The surface covered by the nanobody (VHH) in this study was formed by helices and adjoining loops, where leucines and tyrosines lay among glutamates and glutamines. It belonged to a Bacteroidota protein containing an IS204/IS1001/IS1096/IS1165 transposase DDE domain. Nothing was measured: all structures and effects described here were computed.

Target sequence: MIAGTKADTVIAVIEKIALKQRNLVEEITLDMAGNMNLIAKKCFPNATRVTDRFHVQKLATEALQEIRIKYRWEAIDQENNAIEKAKKSKSNFESQILSNGDTLKQLLARSRYFLYKNKSRWTQNQTQRSSLLFELYPDILKAYDLTQDLRTIFEKKN

Starting nanobody, numbered sequentially rather than by an antibody scheme: QVQLQESGGGLVQAGGSLRLSCTASGRTDIILWMGWFRQAPGKDREFVAAIDWDGGRTDNAGSVKGRFTISRDNAKNTVYLQMNSLKPEDTAVYYCAAARGYSPDLRNGDWYWGQGTQVTVSS

The two are predicted to dock like this:
Amino acid sequence: MIAGTKADTVIAVIEKIALKQRNLVEEITLDMAGNMNLIAKKCFPNATRVTDRFHVQKLATEALQEIRIKYRWEAIDQENNAIEKAKKSKSNFESQILSNGDTLKQLLARSRYFLYKNKSRWTQNQTQRSSLLFELYPDILKAYDLTQDLRTIFEKKN
Amino acid sequence: QVQLQESGGGLVQAGGSLRLSCTASGRTDIILWMGWFRQAPGKDREFVAAIDWDGGRTDNAGSVKGRFTISRDNAKNTVYLQMNSLKPEDTAVYYCAAARGYSPDLRNGDWYWGQGTQVTVSS
């Protein structure tokens, strides 16, 4: 049950990458776990499947970054619209500041690197930033947790 | 923990105007959208209007487009709904709402809710 549930969740995350890009993958290596075969079959239909859990981990983490990039573009568009509105009304625009000093788009840009790491490796500033990021963007939290769950599954000896 | 306090409801003649206000307090730094929903007796709660964190984007339900204008004062954490050309079918309890974090579908988002303010439009 839990393995099939995690496979569906990983599939949903990876499927945010456009199929055209996923179809460029010619080979994927898997361990013998059935959920990894399901993920590879669903998400990379053109790839020859072999066992390599590290390629699946990399693809999952890249899908997480795609979500962050999508939200960053939305934050940029939001700010640009507010700047244009202020200009038309002959008023000054000032971006709202989060509790850590970031604007919304800065939060998303500055979160790129720590999302590749386990939370045990975060600096104090990265821990503060991640708390804000995850509160504001629950989908990023869900995707991050899934990348860490996947890492645990691949590393589990019990 | 976000608290929302609405004001400005009341009784108005058809064709008239009202301005609703909603002030947010608490963890306002996690609110990306504020807006208004309404619920007439015996009907489902429906989306009316929303405005984003910096005020650069607004979204209005088709039934109120051109008649209602949403705006915000970020210094006061307050949003306003200017309701013009009111019709009897606008009669409802109006709820202020604040979105907890990002929601890709504002109509079905995860909202904090105010207690509501009654708007009654008589013919």

Initially, the binder's CDR1 met target Glu135 through Arg27 and Ile30, and target Leu104 and Leu136 through Leu32. In CDR2, Trp53 lay against target Gln96, Leu98 and Leu104, while Tyr102 of CDR3 reached target Tyr71, Glu74, Leu136 and Tyr137. Each mutant was made from, and compared with, the best design up to that point, called the parent.

The first mutant combined p.Asp29Val and p.Ile30Pro in CDR1 and was predicted to boost binding. Asp29 had only grazed the target, whereas Val29 rested against target Glu135 and Leu136. Position 30 exchanged its contact with Glu135 for one with Leu98. Removing a carboxylate from a leucine-rich, acidic neighborhood plausibly helped, though neither substitution was tested alone. Binder Asp54 lost its contacts with target Phe93 and Gln96, and framework Asn74 its packing against Gln96. This mutant became the parent.

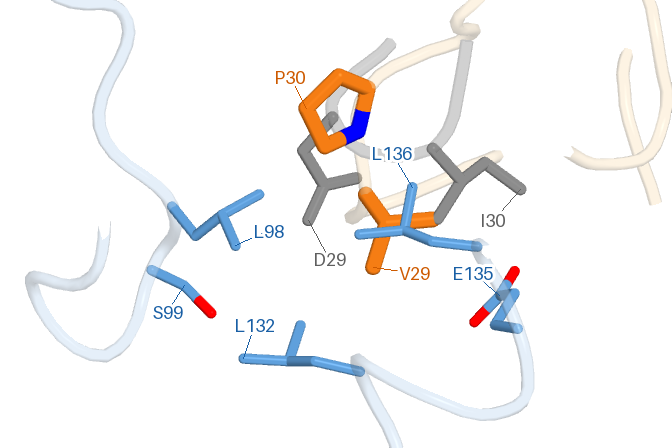
Substitutions p.Asp29Val and p.Ile30Pro near target Leu98, Glu135 and Leu136, with old side chains gray, new ones orange and target residues blue. In every panel, a dashed line is a polar contact in that particular model; the discussion ignores those that don't recur across predictions.

In CDR3, p.Gly101Tyr was computed to be highly unfavorable. The glycine had sat at the fringe of target Glu135, Leu136 and Pro138, and the mutant could not be placed reliably on the target. There may have been no room for a ring.

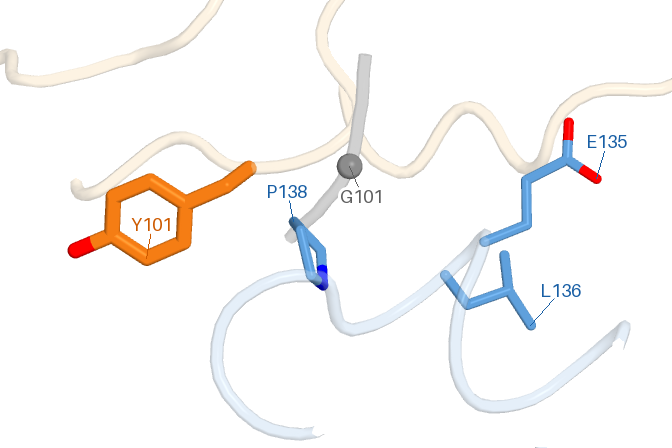
Substitution p.Gly101Tyr, overlaid on the parent's pose, with target Glu135, Leu136 and Pro138.

Together, p.Val29Phe and p.Pro30Ile were predicted to diminish binding sharply. No dependable complex emerged to replace the parent's CDR1 contacts with target Leu98, Glu135 and Leu136. Since the starting design had accommodated Ile30, the bulky phenylalanine was the likelier cause.

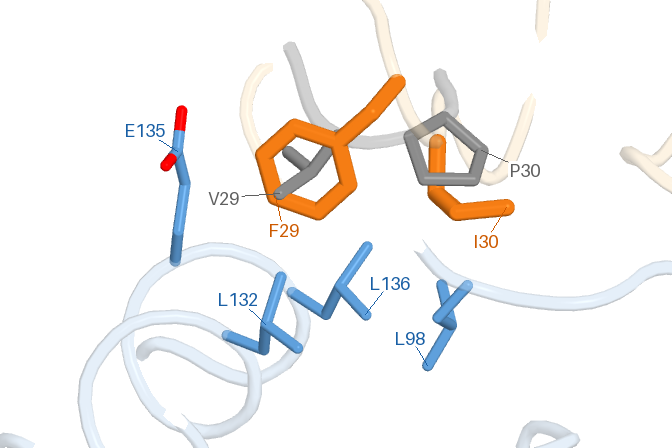
Substitutions p.Val29Phe and p.Pro30Ile, overlaid on the parent's pose, with target Leu98, Leu132, Glu135 and Leu136.

The CDR2 substitution p.Gly55Gln was predicted to be severely damaging. Gly55 had hydrogen-bonded through its backbone to target Lys85, but with glutamine the binder's position became uncertain. Glycine permits close approach and unusual backbone angles, and either might have been needed here.

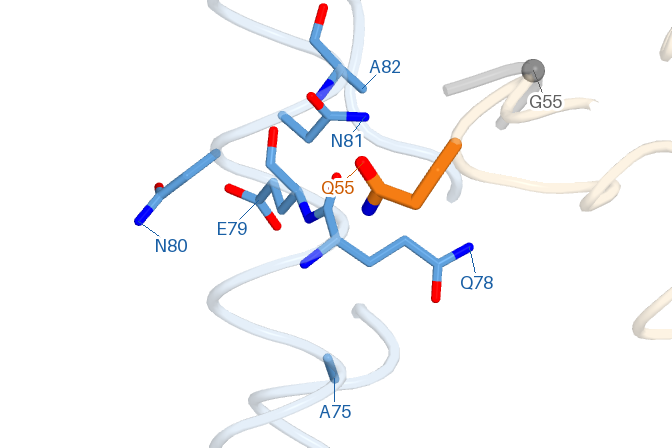
Substitution p.Gly55Gln, overlaid on the parent's pose, beside target Gln78, Glu79, Asn81 and Ala82.

Back in CDR1, p.Val29Tyr proved strongly unfavorable in the computation. Valine's fit against target Glu135 and Leu136 gave way to an ill-defined complex. With Pro30 untouched this time, the result suggested that an aromatic ring was too large for position 29.

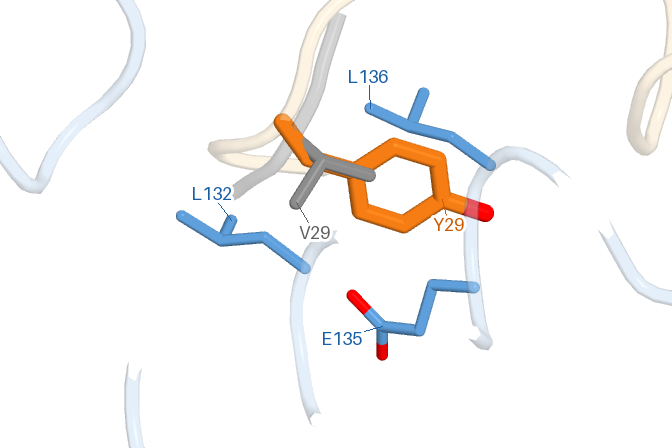
Substitution p.Val29Tyr beside target Leu132, Glu135 and Leu136.

The mutant carrying p.Asp52Ser in CDR2 was predicted to be highly advantageous. In the parent, Asp52 had hydrogen-bonded to target Gln78. Serine simply nestled against that residue, and binder Asp54 gained a contact with it too. A small, neutral side chain may have let the loop settle against the helix while shedding a charge near target Glu74 and Glu79. Ser52 was carried forward with Val29 and Pro30 as the new parent.

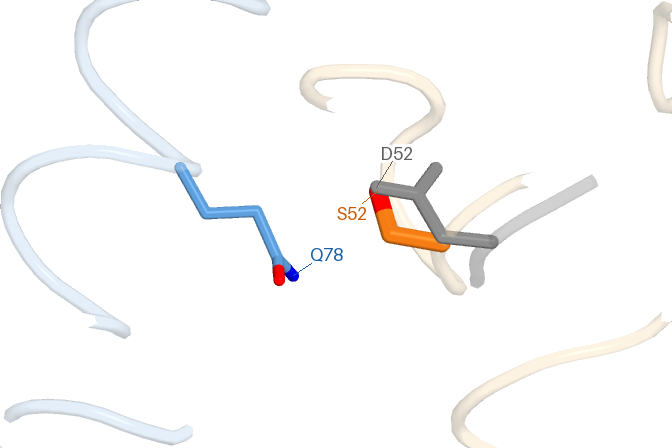
Substitution p.Asp52Ser beside target Gln78.

Pairing p.Gly55Asp with p.Arg57Leu in CDR2 was computed to be very unfavorable. Gly55 had bonded to target Lys85 and Arg57 had leaned on Gln78, whereas the mutant had no trustworthy placement. Losing the glycine could have sufficed, but the pair also made the loop more negative opposite an acidic stretch.

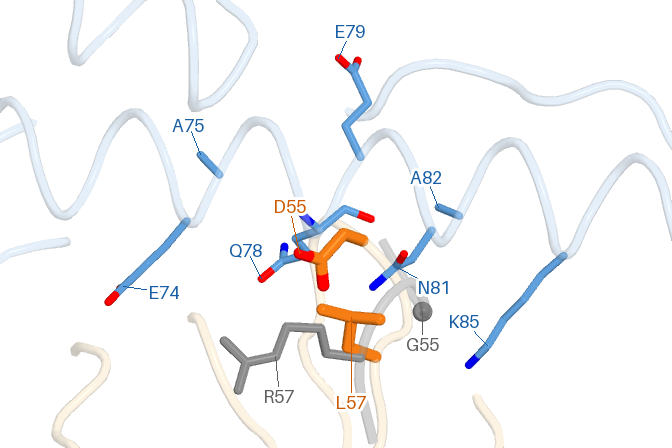
Substitutions p.Gly55Asp and p.Arg57Leu, overlaid on the parent's pose, with target Glu74, Gln78, Glu79 and Lys85.

A mutant with p.Asp54Asn in CDR2 and p.Tyr102Phe in CDR3 was predicted to diminish binding. Position 54 left target Gln78 and Ala82 for Gln96. Phe102 stayed against target Tyr71 and Tyr137 and touched Glu74, but it lacked a hydroxyl to bond with that carboxylate, and the main-chain hydrogen bond with Leu136 also disappeared. Either substitution could have been responsible.

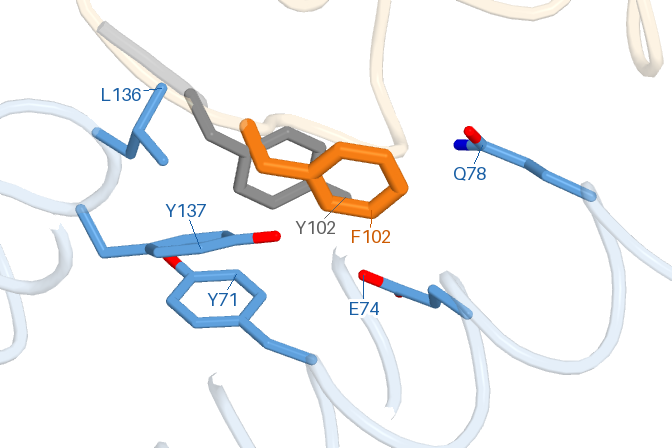
Substitution p.Tyr102Phe among target Tyr71, Glu74, Leu136 and Tyr137.

For p.Pro104Leu in CDR3, the computed effect was unfavorable. The proline had only skimmed target Lys70, Tyr71 and Asp139, while leucine pressed against Lys70, Tyr71 and Glu74. Binder Arg57 also gained a salt bridge to target Glu74, and binder Tyr102 a hydrogen bond to Gln78. These gains did not explain the outcome; perhaps the loop depended on proline's rigidity.

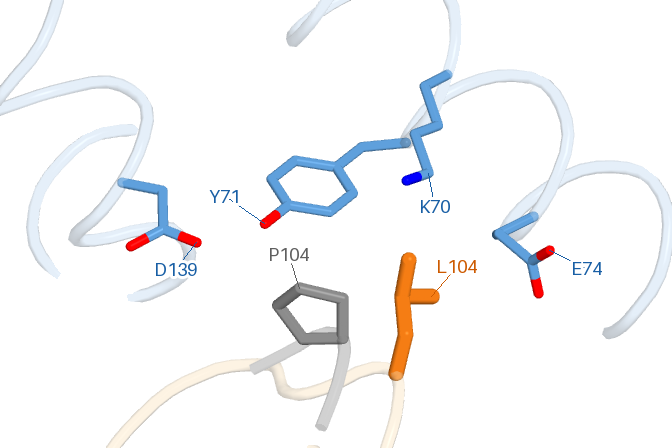
Substitution p.Pro104Leu near target Lys70, Tyr71, Glu74 and Asp139.

Combining p.Asp54Asn with p.Gly101His was predicted to be very damaging. The parent had held Asp54 against target Gln78 and Ala82, with Gly101 near Leu136, but this mutant found no convincing arrangement. Asn54 had previously allowed a defined complex, so suspicion fell on the ring at position 101.

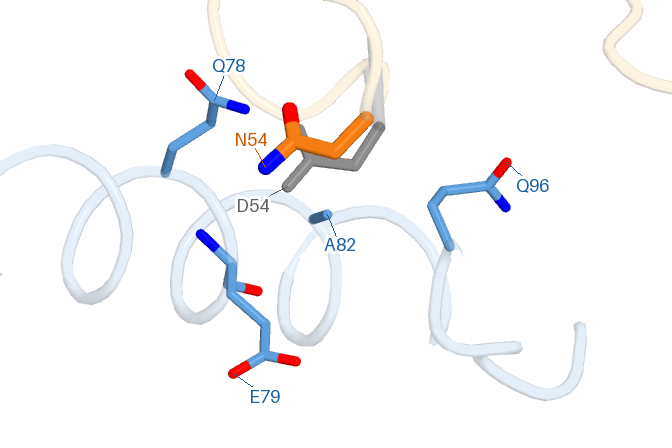
Substitution p.Asp54Asn, overlaid on the parent's pose, with target Gln78, Glu79, Ala82 and Gln96.

A steep drop in binding was predicted for p.Tyr102Lys. Lysine still lay along target Tyr71 and Tyr137 and formed a salt bridge with Glu74, and binder Arg27 gained a hydrogen bond to the backbone of target Glu135. However, the main-chain bond with Leu136 was gone. Charge pairing by a flexible chain apparently could not replace the fit of a rigid phenol.

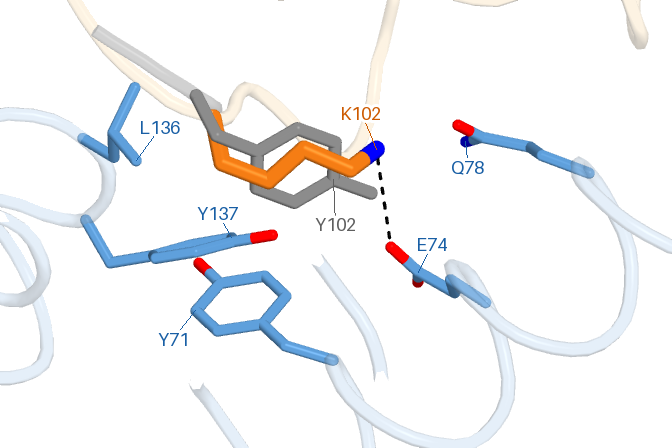
Substitution p.Tyr102Lys among target Tyr71, Glu74, Leu136 and Tyr137.

With p.Gly55Met, the prediction was severely damaging. The backbone bond to target Lys85 could no longer be assigned, because the whole complex was uncertain. Polar, acidic and hydrophobic replacements had now all fared badly, which pointed to a need for glycine itself.

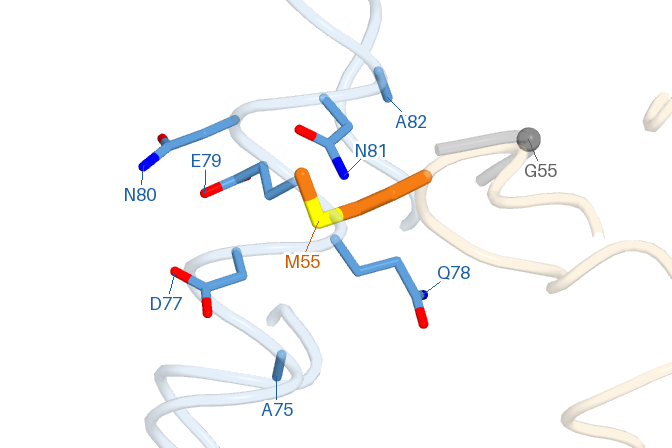
Substitution p.Gly55Met, overlaid on the parent's pose, beside target Gln78, Glu79, Asn81 and Ala82.

The double substitution p.Gly56Ser and p.Tyr102Arg was computed to be markedly unfavorable. It altered both a CDR2 glycine whose backbone bonded to target Asn81 and the tyrosine bonded to Glu74, and it left the binding mode unresolved. Given the lysine result, losing the tyrosine might have been enough, so serine's own effect remained unknown.

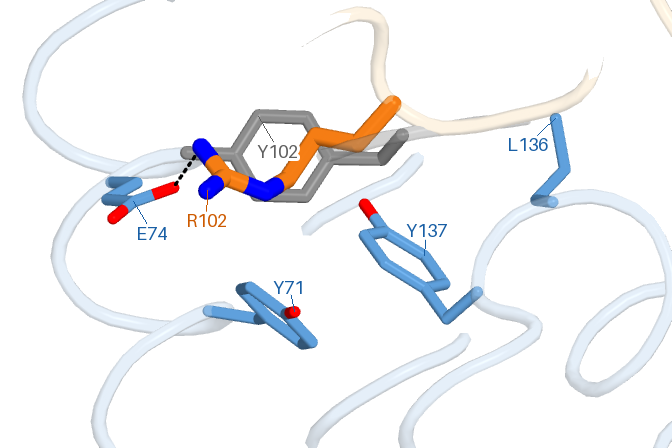
Substitution p.Tyr102Arg with target Tyr71, Glu74, Leu136 and Tyr137.

On its own, p.Tyr102Leu was predicted to diminish binding greatly, and no credible complex was obtained. Leucine offered neither a flat ring for target Tyr71 and Tyr137 nor a donor for Glu74. Hydrophobicity alone seemed insufficient.

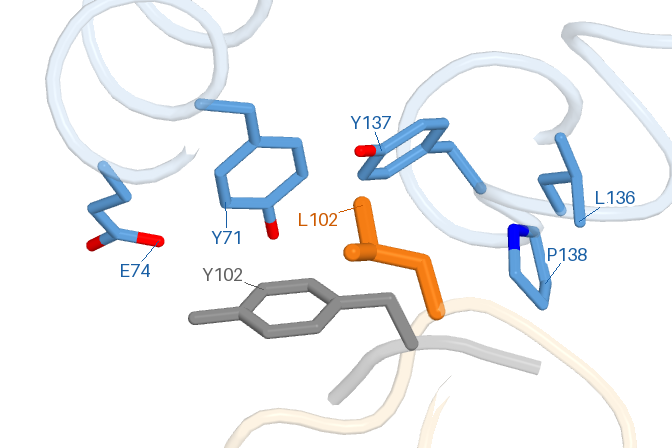
Substitution p.Tyr102Leu, overlaid on the parent's pose, with target Tyr71, Glu74, Leu136 and Tyr137.

Substitution p.Pro104Phe was computed to be strongly unfavorable. Like leucine, phenylalanine turned proline's glancing approach into fuller contact with target Lys70, Tyr71 and Glu74, yet it fared worse still. The contacts gave no clear reason, although added bulk and a looser backbone could both have disturbed CDR3.

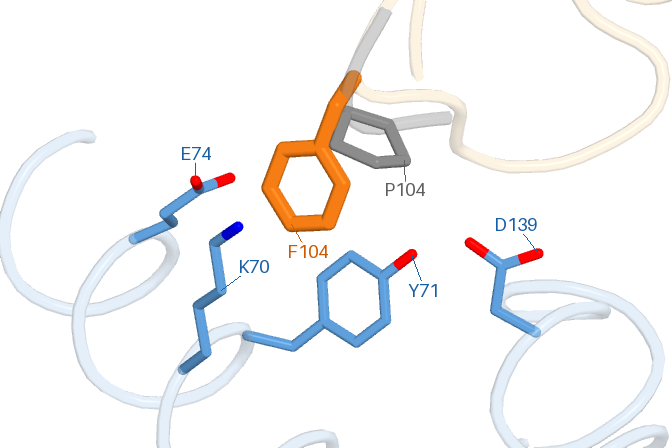
Substitution p.Pro104Phe near target Lys70, Tyr71, Glu74 and Asp139.

The best design overall therefore carried p.Asp29Val, p.Ile30Pro and p.Asp52Ser. Its interface was modelled with confidence, and it was predicted to bind far better than the starting nanobody.

Final sequence: QVQLQESGGGLVQAGGSLRLSCTASGRTVPILWMGWFRQAPGKDREFVAAISWDGGRTDNAGSVKGRFTISRDNAKNTVYLQMNSLKPEDTAVYYCAAARGYSPDLRNGDWYWGQGTQVTVSS

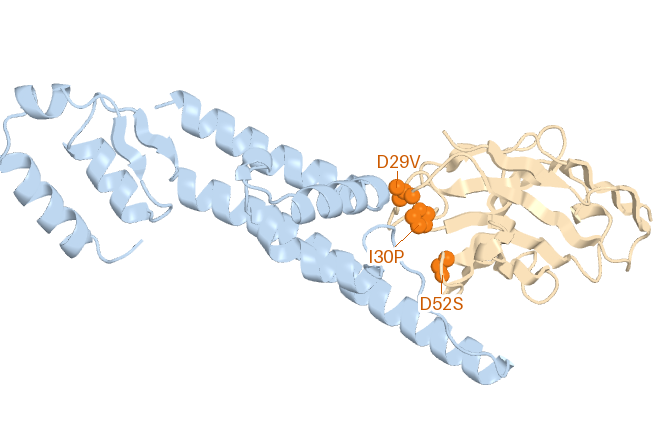
The whole final complex, with the target pale blue, the binder pale orange and side chains differing from the start as orange spheres.

Against the target's leucine-rich patch, the predictions favored compact nonpolar residues in CDR1: Val29 against Glu135 and Leu136, together with Pro30 against Leu98. Binder Leu32 and Trp53 completed this cover, both reaching target Leu104, though neither was varied. Along the target helix bearing Gln78, they favored a small, neutral Ser52, with Asp54 and Arg57 alongside and with Gly55 and Gly56 offering their backbones to target Lys85 and Asn81. In CDR3 they favored Tyr102, with a ring for target Tyr71 and Tyr137, a hydroxyl for Glu74 and a main-chain bond to Leu136. They argued against aromatic residues at binder position 29, rings at 101, any tested replacement of Gly55 or Tyr102, and large hydrophobic residues in place of Pro104, even where these added contacts.